# Shaping a minibinder for a putative bacterial transcriptional regulator

The target is a putative transcriptional regulator from bacteria: MKVTTKKWDASEYLDSPEMIHEYLQAAFAEGDSELLLAAIGNVAKARGMSEIARKTNLSRQNLYKALGPNGAPKFDTVKKVIEALGCKLAVM

The starting minibinder has this sequence: NKAVYEILRLMKSSKKAREAVIKLLGQQIPGVEEELKNATEEELYEVVEKVVKNISPKMLRVIIRVARKLASQ

Here is the predicted structure of the unmutated complex.
């Protein structure tokens, strides 16, 4: 018999502000820029690269390249993507 | 493997943590999200163990940290 049947809603997890904040915070804490870029790319893909491209006024092709495994985006690009995800960079 | 047991513990203790783990692990290895969603309790250990062996330790720590945070909510 069914023990528990909680609906899996994968779209909510990488699309939700709570999840995005926790995931990116954990990636920042590791202090590894390549890992951070991979995490940002994972979130951007989950939200939809077309939406992120529109919000940042960048081409989808450039975003896939910048956030891909060998990407080396300018900081301005990284900042724009983070802001499009609903987050802000801050020094504490 | 301690990391495998910790992931399984977190997935069993919280729906939010389970969903986050499935999504985050699924992004690391093609096809894993579906395997985890469709896995029985018996199969889950094997699938998680396979994934853990194939991702970087730093990304694994990120995933565990997220899962722990969500489980504590």
């Amino acid at each position: 018999m069914k023990v528990t049947t909680k609906k899996w809603d994968a779209s909510e997890y990488l699309d939700s502000p709570e999840m995005i904040h926790e995931y990116l915070q954990a990636a920042f804490a590791e202090g590894d820029s390549e890992l951070l870029l991979a995490a940002i790319g994972n979130v951007a893909k989950a939200r939809g690269m077309s939406e992120i491209a529109r919000k940042t006024n960048l081409s989808r092709q450039n975003l896939y390249k910048a956030l891909g495994p060998n990407g080396a985006p300018k900081f301005d690009t990284v900042k724009k993507v983070i802001e499009a995800l609903g987050c802000k960079l801050a020094v504490m | 493997n301690k990391a495998v047991y910790e992931i399984l513990r977190l997935m069993k203790s919280s729906k939010k943590a389970r969903e986050a783990v499935i999504k985050l692990l699924g992004q690391q290895i093609p096809g894993v999200e579906e395997e985890l969603k469709n896995a029985t309790e018996e199969e889950l250990y094997e699938v998680v163990e396979k994934v853990v062996k194939n991702i970087s330790p730093k990304m694994l720590r990120v995933i565990i940290r997220v899962a722990r945070k969500l489980a504590s909510q």

All structures and binding outcomes here are computed predictions, and none comes from a measurement.

## Binder helix 5 and the target's helical face

The first mutant makes the binder change R65->L, replacing an arginine that rests against target A26. It is a poorer predicted binder than the starting design, which remains the parent sequence. The mutant cannot be placed reliably on the target, but a positive side chain may suit this acidic neighborhood better than leucine.

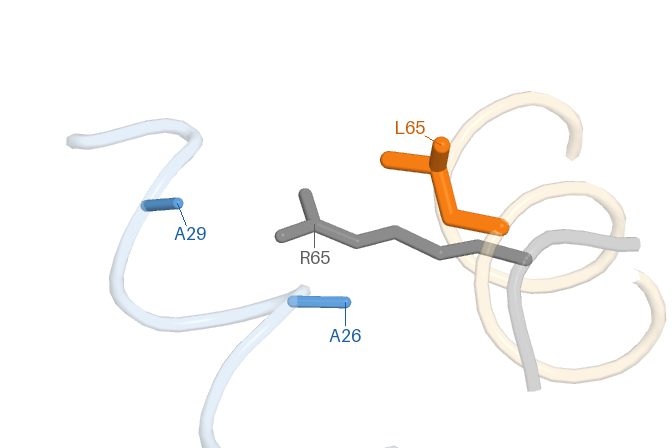
R65->L beside target A26 and A29, with the old side chain gray, the new one orange and target residues blue. Dashes in these pictures mark polar contacts in a single prediction; the text follows the consensus of the predictions, so the two can differ.

Next come K15->A and V62->R. Binder K15 has no consistent partner, while V62 nestles among target Y23, A26, E30 and L35. The pair scores below the parent sequence and yields no dependable structure. Arginine is probably too long and polar for this largely hydrophobic site, though the two changes are not tested separately.

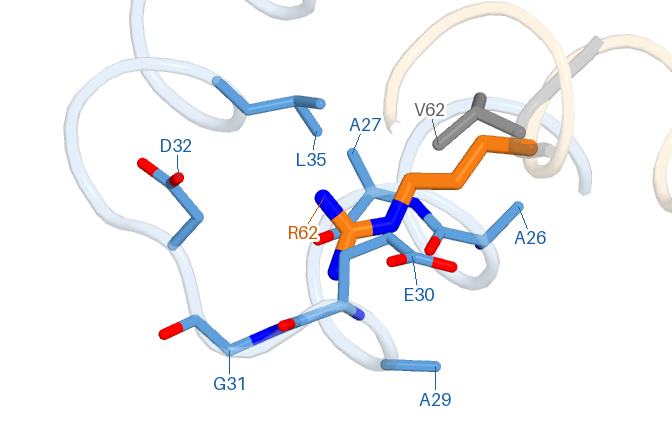
V62->R laid onto the parent's pose, near target A26, E30, D32 and L35.

V62->M alone replaces the same valine between target Y23 and L35. This mutant comes out behind in the prediction, with its placement uncertain. Since methionine is also hydrophobic, the site seems to favor valine's compact shape as well as its chemistry.

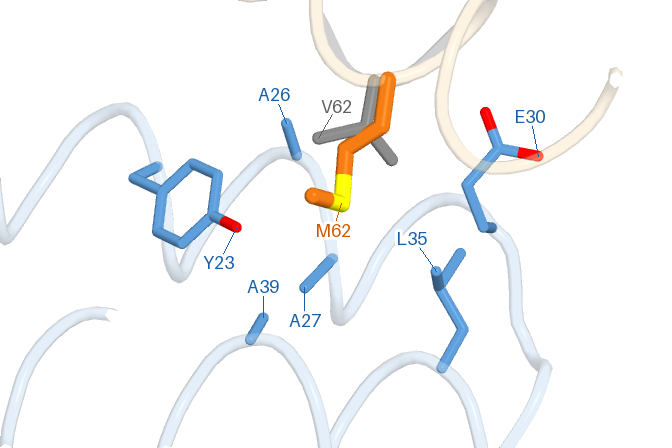
V62->M among target Y23, A26, A27, E30 and L35.

K16->Y and R65->D alter both contacting helices. On binder helix 2, K16 forms a salt bridge with target E18 and meets target Y13, including through a backbone hydrogen bond; binder R65 touches target A26. The mutant is predicted to bind worse, and its orientation is unresolved. Losing the salt bridge or bringing aspartate to an acidic surface could each be responsible.

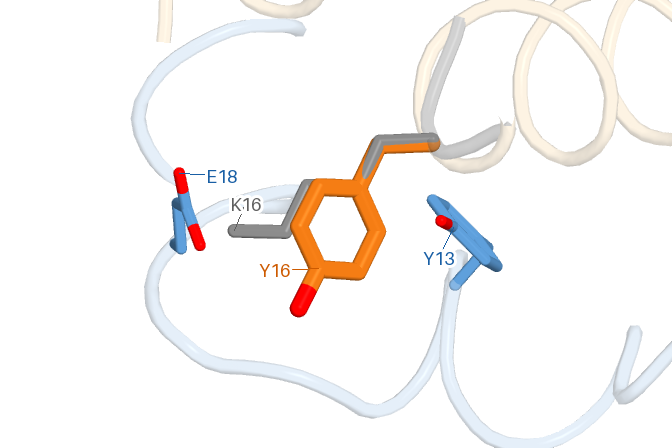
K16->Y laid onto the parent's pose, beside target Y13 and E18.

V47->I changes a helix 4 residue with no regular target contact, and M59->E replaces a helix 5 methionine lying against target L35. Together they score far above the parent sequence, and both are carried forward.

The binder shifts on the target. Its E59 now lies along target W8 and hydrogen-bonds to target Y23, while binder L24 and Q27 also reach that tryptophan. Glutamate may favor this arrangement by offering both a short carbon chain and a hydrogen-bond acceptor. Binder I47 has no lasting contact here, but could contribute through internal packing.

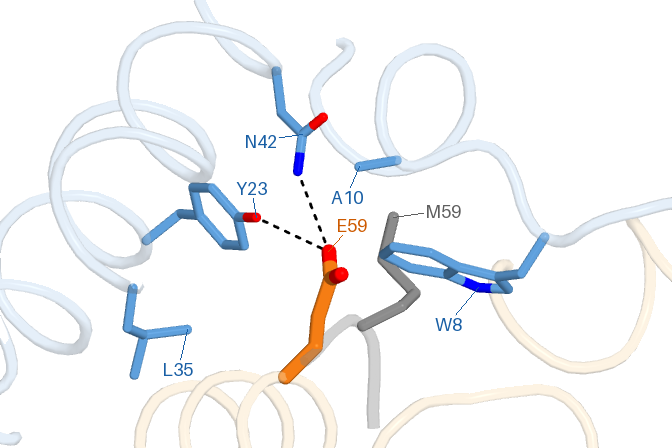
M59->E with the old binder laid onto the new pose, near target W8, Y23 and L35.

## Around the target's N-terminal loop

L24->I reshapes a helix 2 side chain that touches target W8. The result is a better predicted binder and becomes the parent sequence. Isoleucine reaches both W8 and Y13 of the target, binder Q28 gains contact with the tryptophan, and binder E59 moves its hydrogen bond from target Y23 to Y13. Engaging both aromatic rings from position 24 is a plausible source of the gain.

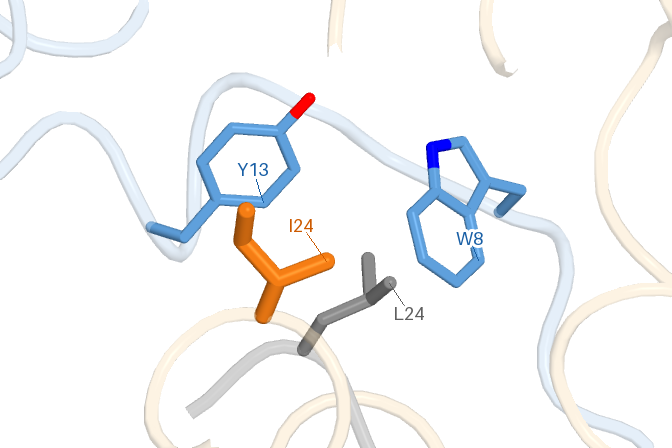
L24->I next to target W8 and Y13.

I24->Y replaces that isoleucine, while E35->G removes a helix 3 side chain touching target M1. This mutant is far inferior by the score, and no trustworthy complex emerges. Tyrosine may crowd the target's rings, and glycine may loosen the binder's helix.

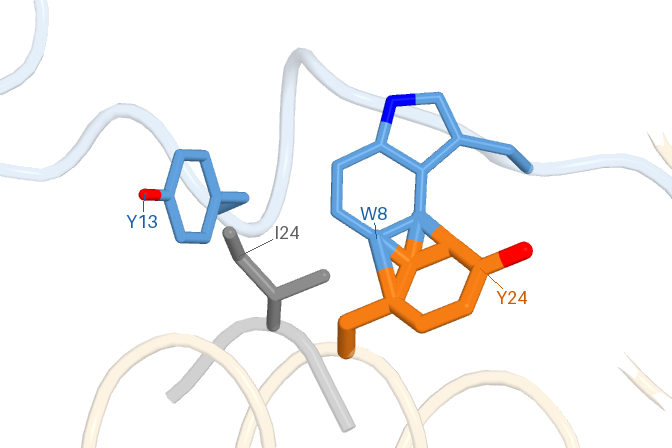
I24->Y beside target W8 and Y13.

The next mutant combines Q27->P and E59->Y. Binder Q27 touches target W8, D9 and E12 and hydrogen-bonds to the D9 backbone; binder E59 meets target W8 and bonds to Y13. The pair falls far behind in the prediction, without a reliable placement. Proline cannot donate glutamine's hydrogen bond and tends to disrupt helices, while tyrosine may be too bulky at position 59.

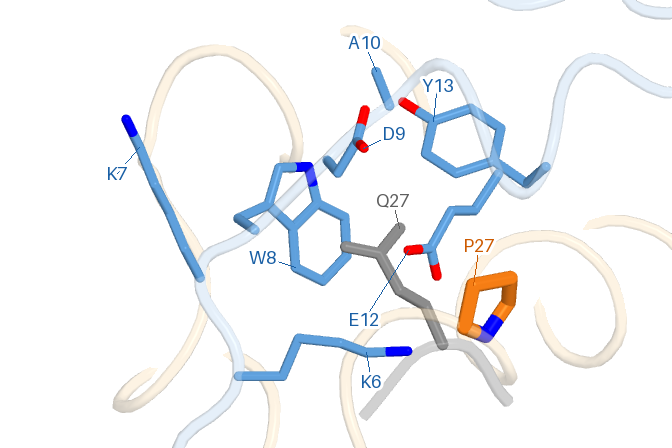
Q27->P laid onto the parent's pose, near target W8, D9, E12 and Y13.

Q28->Y and I29->M sit where helix 2 runs into a loop. Binder Q28 hydrogen-bonds to the target backbone at T4 and K6 and touches W8, while binder I29 meets target M1 and V3. The mutant is predicted to bind worse. In its shifted pose, the tyrosine leans on target K6 and bonds to W8, but the methionine finds no stable partner. Giving up the original hold on the target's loop probably outweighs the new contacts.

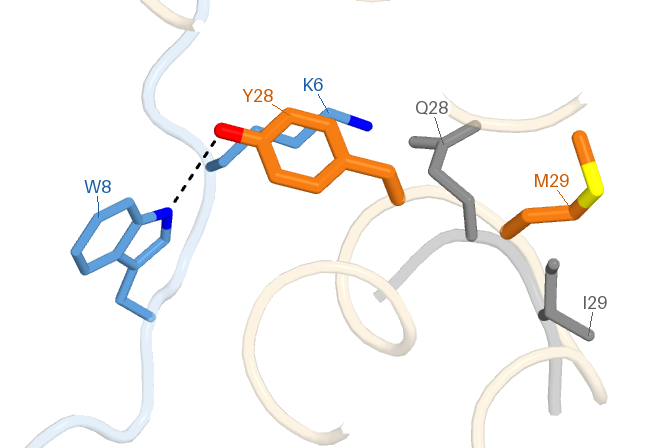
Q28->Y and I29->M with the old binder laid onto the new pose, near target K6 and W8.

K50->F replaces a helix 4 lysine lying across target M1 and V3. It scores far below the parent sequence. Phenylalanine keeps only the V3 contact, and binder K16 and K23 lose their salt bridges to target E18 and D15, although other contacts form. A rigid ring may follow the target's tail less easily than lysine does.

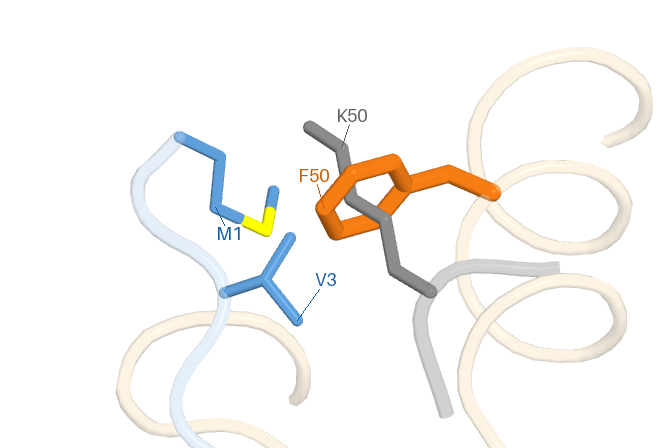
K50->F beside target M1 and V3.

## The acidic rim and the aromatic center

E35->L changes the binder glutamate touching target M1, and K69->R changes a helix 5 lysine paired with target E22. The mutant comes out ahead in the prediction, so both changes join the parent sequence. Arginine keeps the salt bridge and spreads across target E22, Q25 and A26, whereas the leucine only grazes M1. That broader reach is the more visible explanation, but neither change is isolated.

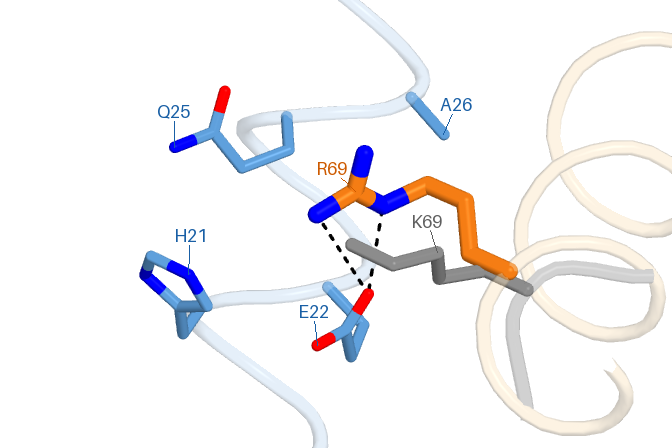
K69->R near target H21, E22, Q25 and A26.

R61->V and Q73->N replace binder residues that form a salt bridge with target E30 and a hydrogen bond with target E22, respectively. This is a poorer predicted binder. Valine still touches E30 but cannot pair with its charge, and the shorter asparagine hardly reaches E22. Either lost polar interaction could account for the drop.

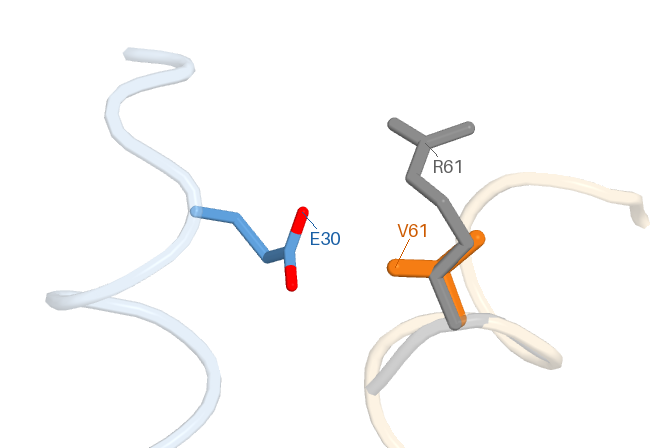
R61->V beside target E30.

R9->K alters a helix 1 position without a regular partner, and I24->M replaces the isoleucine touching target W8, Y13 and M19. The mutant scores about level with the parent sequence and is not kept. Methionine retains target Y13 and M19, while binder L25 and Q27 pick up W8, perhaps compensating for the contact it gives up.

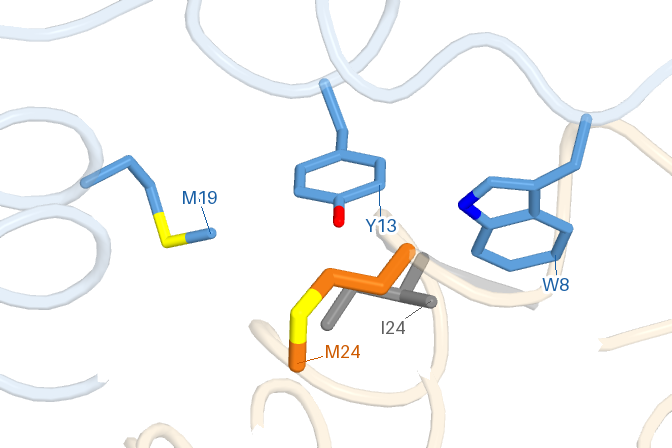
I24->M among target W8, Y13 and M19.

In A20->M and R65->K, the binder's alanine touches target M19, and its arginine covers target A26 and A29 while pairing with E30. Predicted binding is about the same, so the parent sequence stays. Both new residues preserve those contacts, suggesting that position 20 has room and that either long, positive side chain can serve at 65.

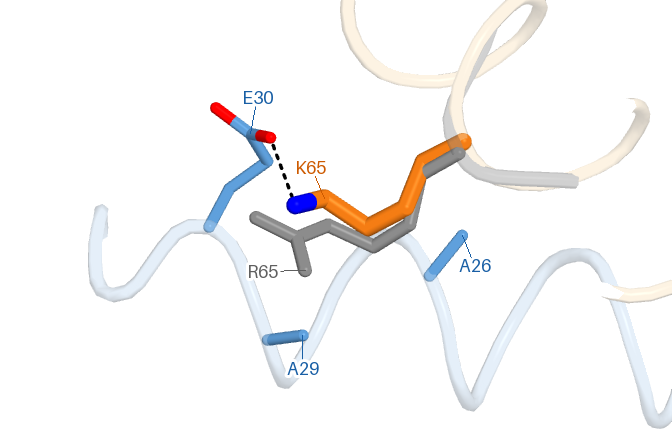
R65->K near target A26, A29 and E30.

A20->T revisits the alanine beside target M19, together with R69->F at the arginine spanning target E22, Q25 and A26. The mutant is predicted to bind far worse. Threonine makes no lasting contact, and phenylalanine touches only E22, without a salt bridge. The missing charge is a likely cause, though threonine's weaker preference for helices may add to it.

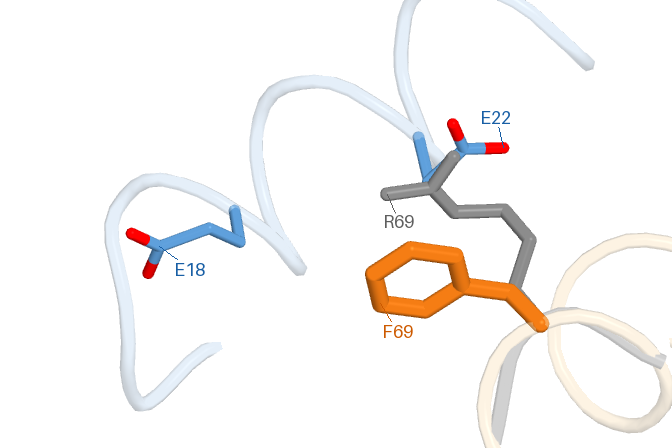
R69->F with the old binder laid onto the new pose, near target E18 and E22.

K58->W replaces a helix 5 lysine that pairs with target D32 and touches L35. It is inferior by the score. Tryptophan reaches target A27, E30, L35 and A39, but the salt bridge disappears, and binder V62 and V66 lose target L35 and Y23, respectively. The large ring seems to gain its contacts at its neighbors' expense.

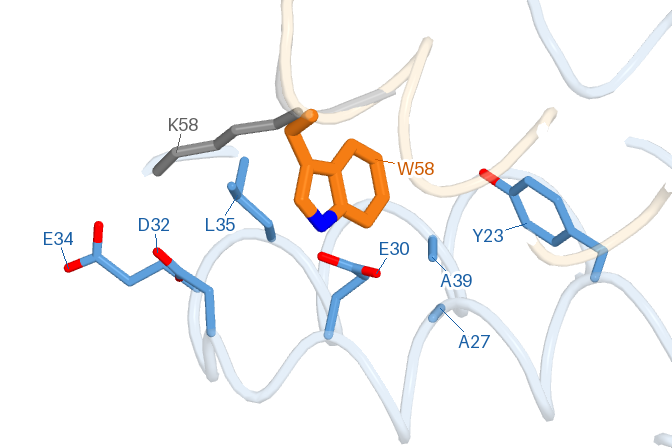
K58->W among target A27, E30, D32, L35 and A39.

I24->M returns at the site touching target W8, Y13 and M19, now with G26->K at a helix 2 position lacking a regular partner. This mutant is superior by the score, and both changes are kept. Methionine contacts target W8 and Y13, and binder Q27 regains W8 and its bond to the target's D9 backbone.

The new lysine has no consistent target contact, so contacts alone do not explain the gain. Because I24->M made little difference alongside R9->K, lysine may be helping indirectly, by steadying the helix or complementing the target's acidic surface.

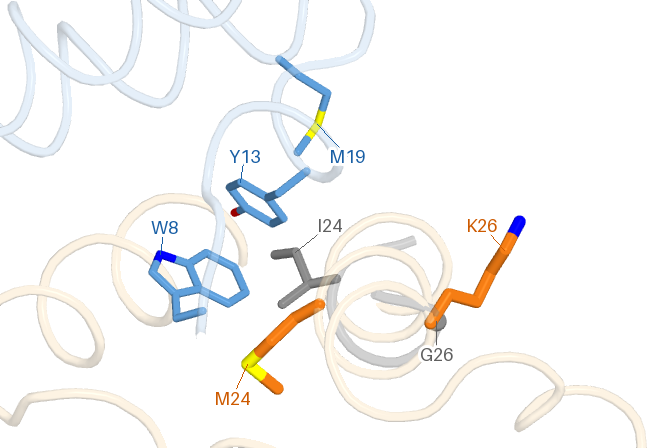
I24->M and G26->K, with target W8, Y13 and M19.

## What the target wants from a binder

This last mutant is the best design overall and a far better predicted binder than the start, with a confidently modelled interface. It carries L24->M, G26->K, E35->L, V47->I, M59->E and K69->R.

Its sequence is: NKAVYEILRLMKSSKKAREAVIKMLKQQIPGVEELLKNATEEELYEIVEKVVKNISPKELRVIIRVARRLASQ

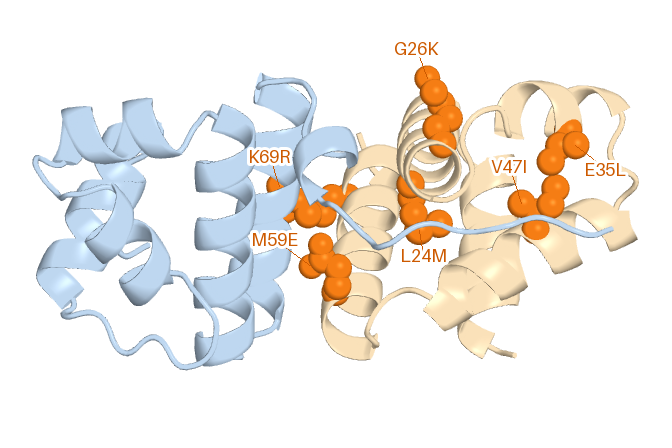
The final complex, with the target pale blue, the binder pale orange and side chains that differ from the start as orange spheres.

The predictions favor a binder that surrounds target W8 and Y13. That means isoleucine or methionine at binder position 24, supported by I63, and glutamate at 59, which hydrogen-bonds to target W8 and Y23 in the final model. Binder Q27 and Q28 hold the backbone of the target's loop, while binder I29 and K50 lie against target V3 and T5.

On the target's helical face, they favor a compact valine at binder position 62 with long, positive side chains around it. Binder K58 pairs with target D32, binder R61 and either R65 or K65 with target E30, and binder R69 with target E22. From helix 2, K16 and K23 add salt bridges to target E18 and D15.

The changes to avoid are those that remove these charges, enlarge position 62 or add aromatic bulk at the positions tried. Every mutant introducing an aromatic ring, proline or glycine scores below its parent sequence, though many carry a second change that may share the blame.